The target, an AAA family ATPase from Acinetobacter baumannii (possibly a single domain of it): MTVFFKKAERKNAKLRLALAGPTGSGKTFTALVLAKGIGGRIAVADTENSSAELYEDLVEFEHANIQPPYTPEKFIEVIKAAEKANFDTLILDSITHEWSGVGGCLEIVDQLTSSTFKGNSWGAWSQLTPRHRKFIDAMLQSSINIIVTMRSKMETIQTND

The starting design, an 80-residue minibinder: DDDDDRDDEEIKAIFEELKEAFANILERVKDPEELKKYLEELVGRFFPDIEVFLFDEDDDDVDDDSLFDLWEYFARIFER

Folding the sequences together gives this model.
């Protein structure tokens, strides 16, 4: 049997894009522009204050407000729902809440540490890490284009110079 | 050019310009590293505080200086 490898073409590959920046940096607008450039049906899963609605006159999209708790599993369910509904692009605006939001990873670890693991945060993290990884894998392995927004990497704050 | 004086007409013009430019980039650019470069340049013209990352299941080299690993990026962002 002879196997032939071809160079992958862009239009057949699914985009996995992250936009990071501070509040007001234009992340939501940029995500919508990019999704429109891809083409097809756009879904926006919004944990923010419906920022995407400011742009409904510029781009057609379907919108869902995501309620707490912002667990890894909640975001996995959102991804699976968008795939099942045959959207071409899912915008997750913002995935920061899966980490630090109400019911997110940091809160789950705190609850596990204080209860099941009785102060052992390493044990609590060992239980959470696979759940967070599954969310990451769901985005990486999705059958549709994924664009996410997130808060930018924080710089160290110097206060006593 | 990135001042705070953005109104509805300016936003619409930026949208159309970026949309057309992005669609052209997606059609012509096949290499992920080139795609990232062009997207950073395009987005940076209008939104200089946005960082653009492409993440891919094939990118698992954690020792690369330019490495973007979504898992580790989250850990570094939210350790505070």
């Amino acid at each position: 049997m002879t196997v032939f490898f071809k160079k992958a073409e862009r239009k057949n590959a699914k985009l996995r894009l992250a936009l990071a920046g501070p509040t007001g940096s234009g992340k939501t607008f940029t995500a919508l522009v990019l999704a429109k450039g891809i083409g097809g049906r756009i879904a926006v899963a919004d944990t923010e204050n419906s920022s995407a609605e400011l742009y409904e006159d510029l781009v057609e999209f379907e919108h869902a407000n995501i309620q707490p708790p912002y667990t890894p599993e909640k975001f996995i369910e959102v991804i699976k729902a968008a795939e099942k509904a045959n959207f071409d692009t899912l915008i997750l605006d913002s995935i920061t809440h899966e980490w630090s939001g109400v019911g997110g990873c940091l809160e789950i670890v705190d609850q596990l540490t204080s209860s099941t693991f009785k102060g052992n945060s390493w044990g609590a993290w060992s239980q959470l890490t696979p759940r967070h990884r599954k969310f990451i894998d769901a985005m990486l392995q999705s059958s549709i284009n994924i664009i996410v927004t997130m808060r930018s990497k924080m710089e160290t704050i110097q206060t006593n110079d | 050019d990135d001042d705070d004086d953005r109104d509805d007409e300016e936003i619409k013009a930026i949208f159309e310009e970026l949309k057309e430019a992005f669609a052209n980039i997606l059609e012509r650019v096949k290499d992920p590293e080139e795609l990232k470069k062009y997207l950073e340049e395009l987005v940076g013209r209008f939104f200089p505080d946005i960082e653009v990352f492409l993440f891919d299941e094939d990118d698992d080299d954690v020792d690369d200086d330019s490495l973007f690993d979504l898992w580790e990026y989250f850990a570094r962002i939210f350790e505070r």

In the starting complex, the binder's first helix lay across target Phe29, Val33 and Leu58. Its strand paired with the target strand running from Arg16 to Ala20, and its third helix faced target Ile95, Trp99, His132 and Met150. All structures and binding effects here were computed, and none was tested experimentally. Each variant was built on the best design so far, the incumbent.

## Variant 1: positions 35, 51 and 53

Changing binder leucine 35 to aspartate, glutamate 51 to phenylalanine and phenylalanine 53 to isoleucine was predicted to be strongly unfavorable. Both strand positions kept their backbone hydrogen bonds, to target Ala20 and Ala18 respectively, and the new ring packed on Ala20. In the second helix, position 35 lost only a glancing contact with target Leu15. These contacts did not explain so large a drop.

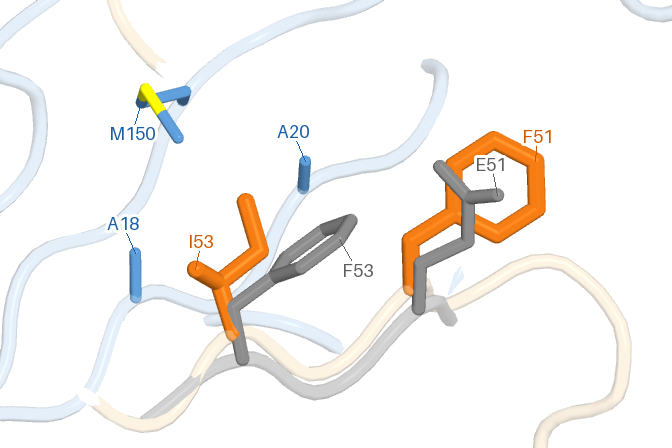
Binder Phe53 to Ile and Glu51 to Phe near target Ala18, Ala20 and Met150, with old side chains gray, new ones orange and target residues blue. Here and below, any dashes link polar atoms that lie close in one sampled model; a bond that most other predictions lack is treated as absent in the text.

## Variant 2: positions 47 and 50

The variant with phenylalanine 47 to histidine and isoleucine 50 to glycine was predicted to bind far worse. In the incumbent's loop, Phe47 had packed on target Gly26 and Phe29, and Ile50 on target Leu19 and Ser25 through Lys27. The variant could not be placed reliably. A more polar ring and a missing side chain plausibly removed much of the loop's hydrophobic grip.

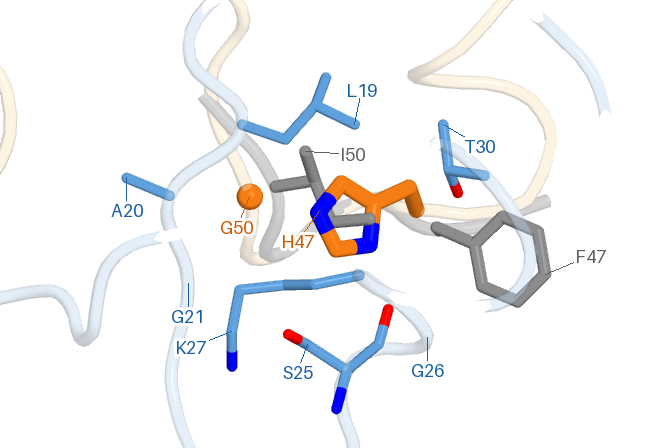
Binder Phe47 to His and Ile50 to Gly near target Leu19, Gly26 and Thr30.

## Variant 3: positions 50 and 54

Following isoleucine 50 to alanine and leucine 54 to arginine, the modelled complex was much less stable. Again no dependable pose emerged. Alanine would fill little of the space beside target Leu19, and arginine would bring a charge where binder Leu54 had met target Leu17. Either could have been responsible.

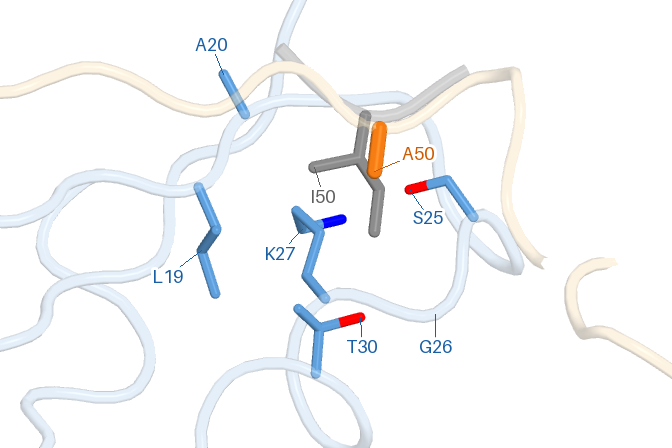
Binder Ile50 to Ala near target Leu19, Ser25 and Lys27.

## Variant 4: positions 47, 54 and 55

Against the incumbent, phenylalanine 47 to leucine, leucine 54 to threonine and phenylalanine 55 to leucine came out far worse in the prediction. Binder Phe55 had reached across the target strand to Leu140 and Val148. The new pose was too uncertain to interpret, but every replacement was smaller, suggesting that the loop and strand needed hydrophobic bulk.

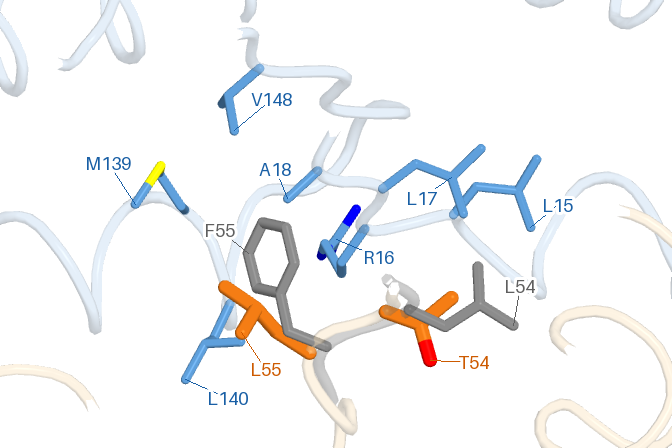
Binder Phe55 to Leu and Leu54 to Thr near target Leu17, Leu140 and Val148.

## Variant 5: positions 3 and 12

Adding aspartate 3 to isoleucine and lysine 12 to arginine was expected to tighten binding. Binder Asp3 had made no lasting contact, whereas Ile3 packed on target Phe29. Arg12, in the first helix, still lay against target Leu58 and added a salt bridge to target Asp57. Binder Asp2 also gained hydrogen bonds to target Ser25, Gly26 and Tyr55, so the binder's N-terminus may have become an extra anchor. Both changes were carried forward.

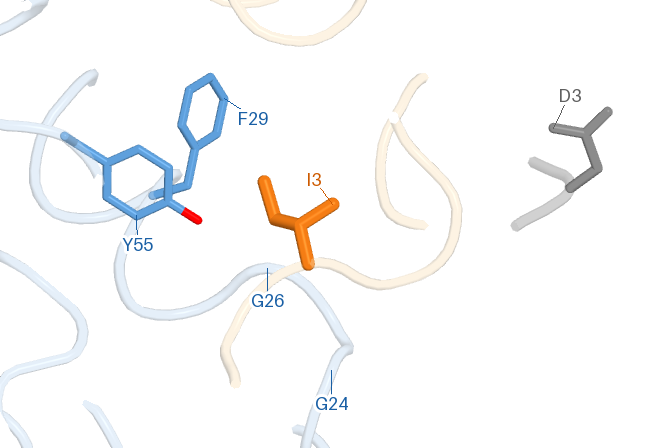
Binder Asp3 to Ile near target Gly26, Phe29 and Tyr55, with the old binder laid onto the new pose.

## Variant 6: positions 71 and 78

The computed call on tryptophan 71 to tyrosine with phenylalanine 78 to leucine was neutral. In the third helix, binder Trp71 had packed on target Thr129 and His132, and Phe78 on target Thr96 and Arg151. Neither replacement held a contact, which suggested that these rings contributed little. The incumbent stayed.

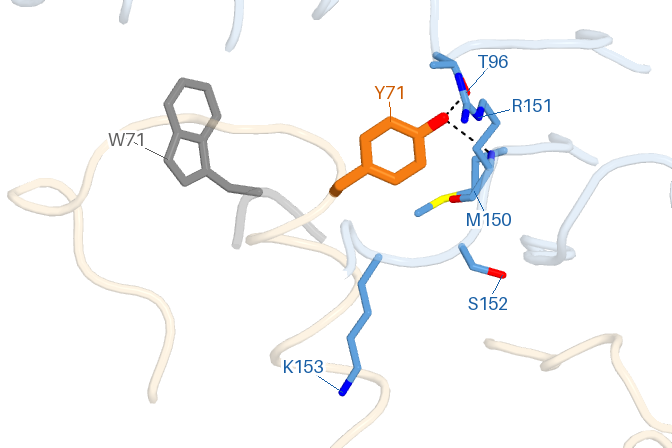
Binder Trp71 to Tyr with target Thr96, Met150 and Lys153, the old binder laid onto the new pose.

## Variant 7: positions 15, 26 and 52

The variant with phenylalanine 15 to tyrosine, leucine 26 to phenylalanine and valine 52 to isoleucine was predicted to bind better. Binder Tyr15 kept the ring's packing on target Phe29, Val33, Leu58 and Val59, and added a hydrogen bond to the Leu58 backbone. Where Leu26 had met only target Ile38, Phe26 also reached target Leu15, Leu34 and Gly37. Ile52 stayed on target Leu17 and Leu19. Fuller packing and the new bond probably helped, though their shares could not be separated. This became the incumbent.

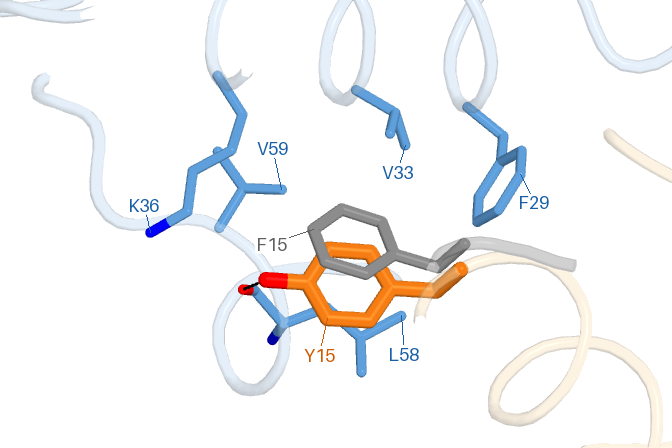
Binder Phe15 to Tyr near target Phe29, Val33, Leu58 and Val59.

## Variant 8: positions 47 and 74

Following phenylalanine 47 to threonine and phenylalanine 74 to valine, the modelled complex was far less stable. Binder Thr47 traded packing on target Gly26 and Phe29 for a hydrogen bond to target Thr30. Val74 kept target Trp99 but lost Ile95, His132 and Met150. The polar bond apparently could not make up for the lost packing.

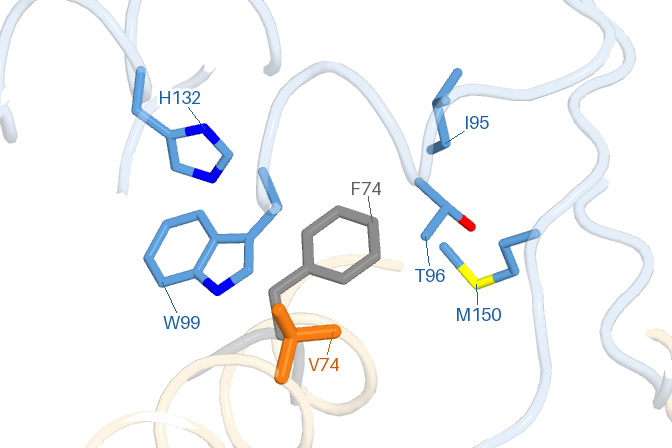
Binder Phe74 to Val near target Ile95, Trp99, His132 and Met150.

## Variant 9: positions 14 and 15

Relative to the incumbent, isoleucine 14 to phenylalanine with tyrosine 15 to glutamine was computed to be much worse. Binder Phe14 still packed on target Phe29, but Gln15 kept none of the tyrosine's contacts. Binder Asp2 also lost its backbone bonds to target Ser25 and Gly26. A flexible amide was probably a poor substitute for a ring on this hydrophobic patch.

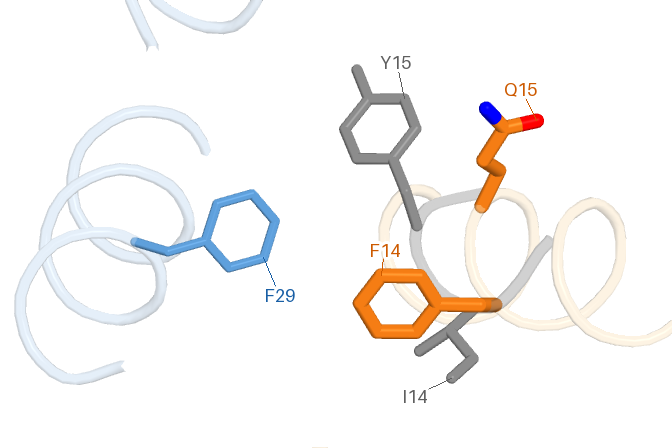
Binder Tyr15 to Gln and Ile14 to Phe near target Phe29, with the old binder laid onto the new pose.

## Variant 10: positions 48 and 71

Adding proline 48 to serine and tryptophan 71 to tyrosine was expected to make little difference to binding. Neither residue at binder loop position 48 engaged the target, and Tyr71 gave up the contact with target His132. Once more the tryptophan appeared dispensable, but the changes were not kept.

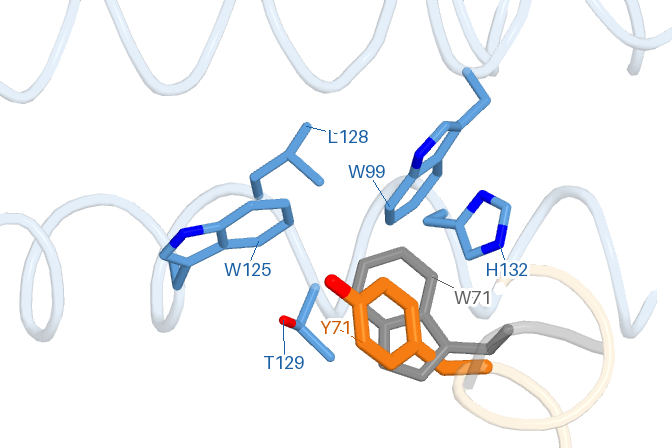
Binder Trp71 to Tyr near target Trp99, Thr129 and His132.

## Variant 11: positions 74 and 80

Phenylalanine 74 to isoleucine with arginine 80 to glutamine was judged neutral for predicted binding. Binder Ile74 only brushed target Ile95, and the terminal Gln80 grazed target Arg151 and Ser152. Losing the ring cost little here, pointing to position 47 as the likelier problem in variant 8, although valine is smaller than isoleucine.

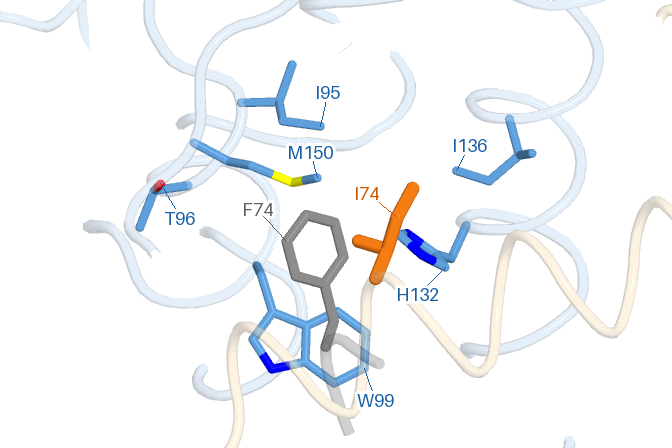
Binder Phe74 to Ile near target Ile95, Trp99 and Met150.

## Variant 12: positions 57 and 71

The variant with glutamate 57 to glutamine and tryptophan 71 to methionine was predicted to bind about as well as the incumbent. Binder position 57 stayed at the fringe, near target Leu140. Flexible Met71 kept target His132 and added Thr129 and Arg133, while the binder's strand lost some packing. The extra contacts brought no net gain.

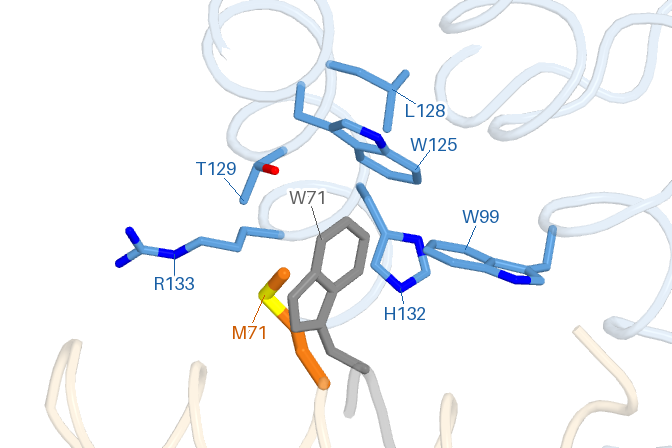
Binder Trp71 to Met near target Thr129, His132 and Arg133.

## Variant 13: positions 1, 51 and 70

Following aspartate 1 to lysine, glutamate 51 to proline and leucine 70 to glutamine, the modelled complex was less stable. Binder Pro51 kept a backbone bond to target Ala20, but polar Gln70 lost the packing on target Met150. Lys1 made no steady contact, and binder Asp2 slipped from target Ser25 and Gly26 toward Gly24. Either disturbance, or the proline's restricted backbone, could have contributed.

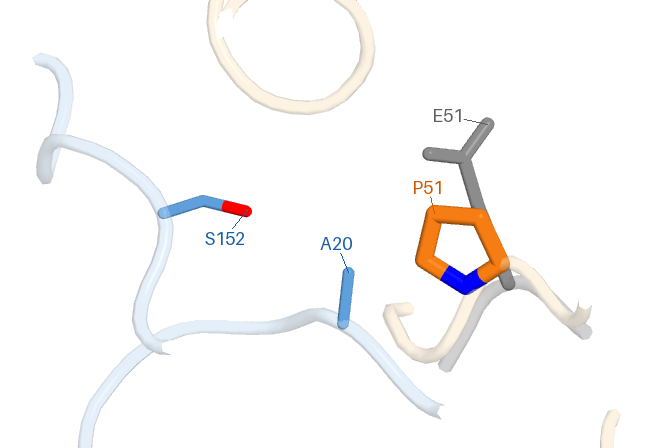
Binder Glu51 to Pro near target Ala20 and Ser152.

## Variant 14: positions 14, 15 and 77

Compared with the incumbent, isoleucine 14 to valine, tyrosine 15 to histidine and isoleucine 77 to glutamate gave worse predicted binding. Binder Val14 still met target Phe29, and Glu77 lay against target Lys153. His15 kept most of the tyrosine's contacts and hydrogen-bonded to target Lys36, but lost Val59. The smaller, more polar ring may have covered the patch less well, though it was not tested alone.

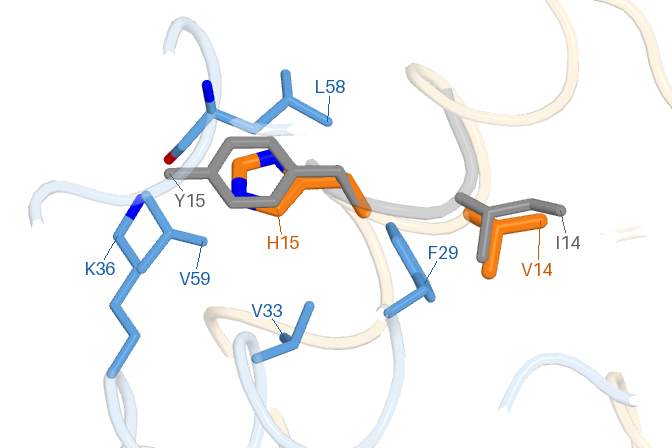
Binder Tyr15 to His and Ile14 to Val near target Phe29, Lys36 and Val59.

## Variant 15: positions 53 and 74

Adding phenylalanine 53 to alanine and phenylalanine 74 to isoleucine was expected to leave binding about the same. Binder Ala53 lost its packing on target Ala18 and Met150 but kept the backbone bond to Ala18, and Ile74 packed only on Met150. Position 53 therefore seemed not to need its ring.

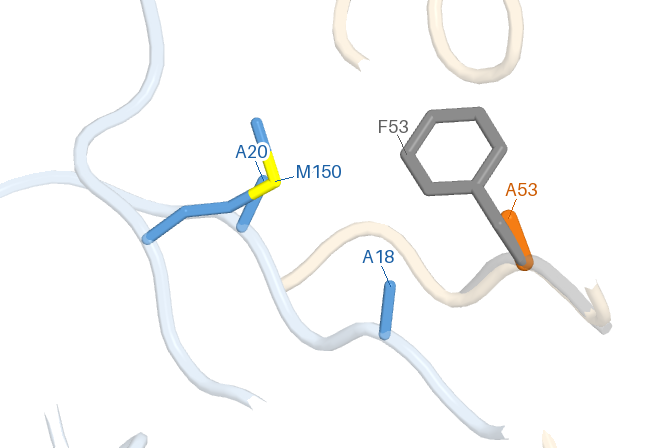
Binder Phe53 to Ala near target Ala18, Ala20 and Met150.

## The best design and its lessons

The best design was variant 7: DDIDDRDDEEIRAIYEELKEAFANIFERVKDPEELKKYLEELVGRFFPDIEIFLFDEDDDDVDDDSLFDLWEYFARIFER

It carried Ile3, Arg12, Tyr15, Phe26 and Ile52. Its modelled interface was confident, and it was predicted to bind far better than the starting design.

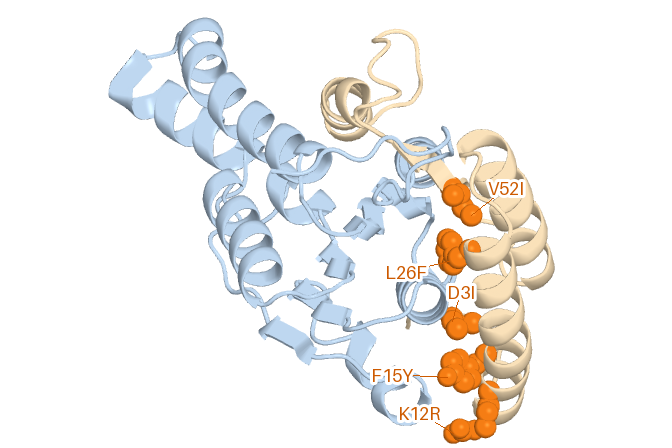
The final complex, with the target pale blue, the binder pale orange and side chains that differ from the start as orange spheres.

The predictions favored hydrophobic cover for the target surface around Phe29, Val33 and Leu34. On the binder, that meant isoleucine at 3, phenylalanine at 26 and, at 15, a tyrosine able to bond to the backbone of target Leu58. Arginine at 12 suited target Asp57.

They also favored keeping binder Phe47 and Ile50 in the loop and preserving the strand's backbone pairing, with Ile52, Leu54 and Phe55 over target Leu17, Leu19 and Leu140. Binder positions 48, 53, 57, 71, 74, 78 and 80 each tolerated some substitution without gain.

The changes to avoid, by these predictions, were smaller or more polar side chains at binder positions 15, 47, 50, 54 and 55. Since changes always came in groups, each single-position preference remained an inference.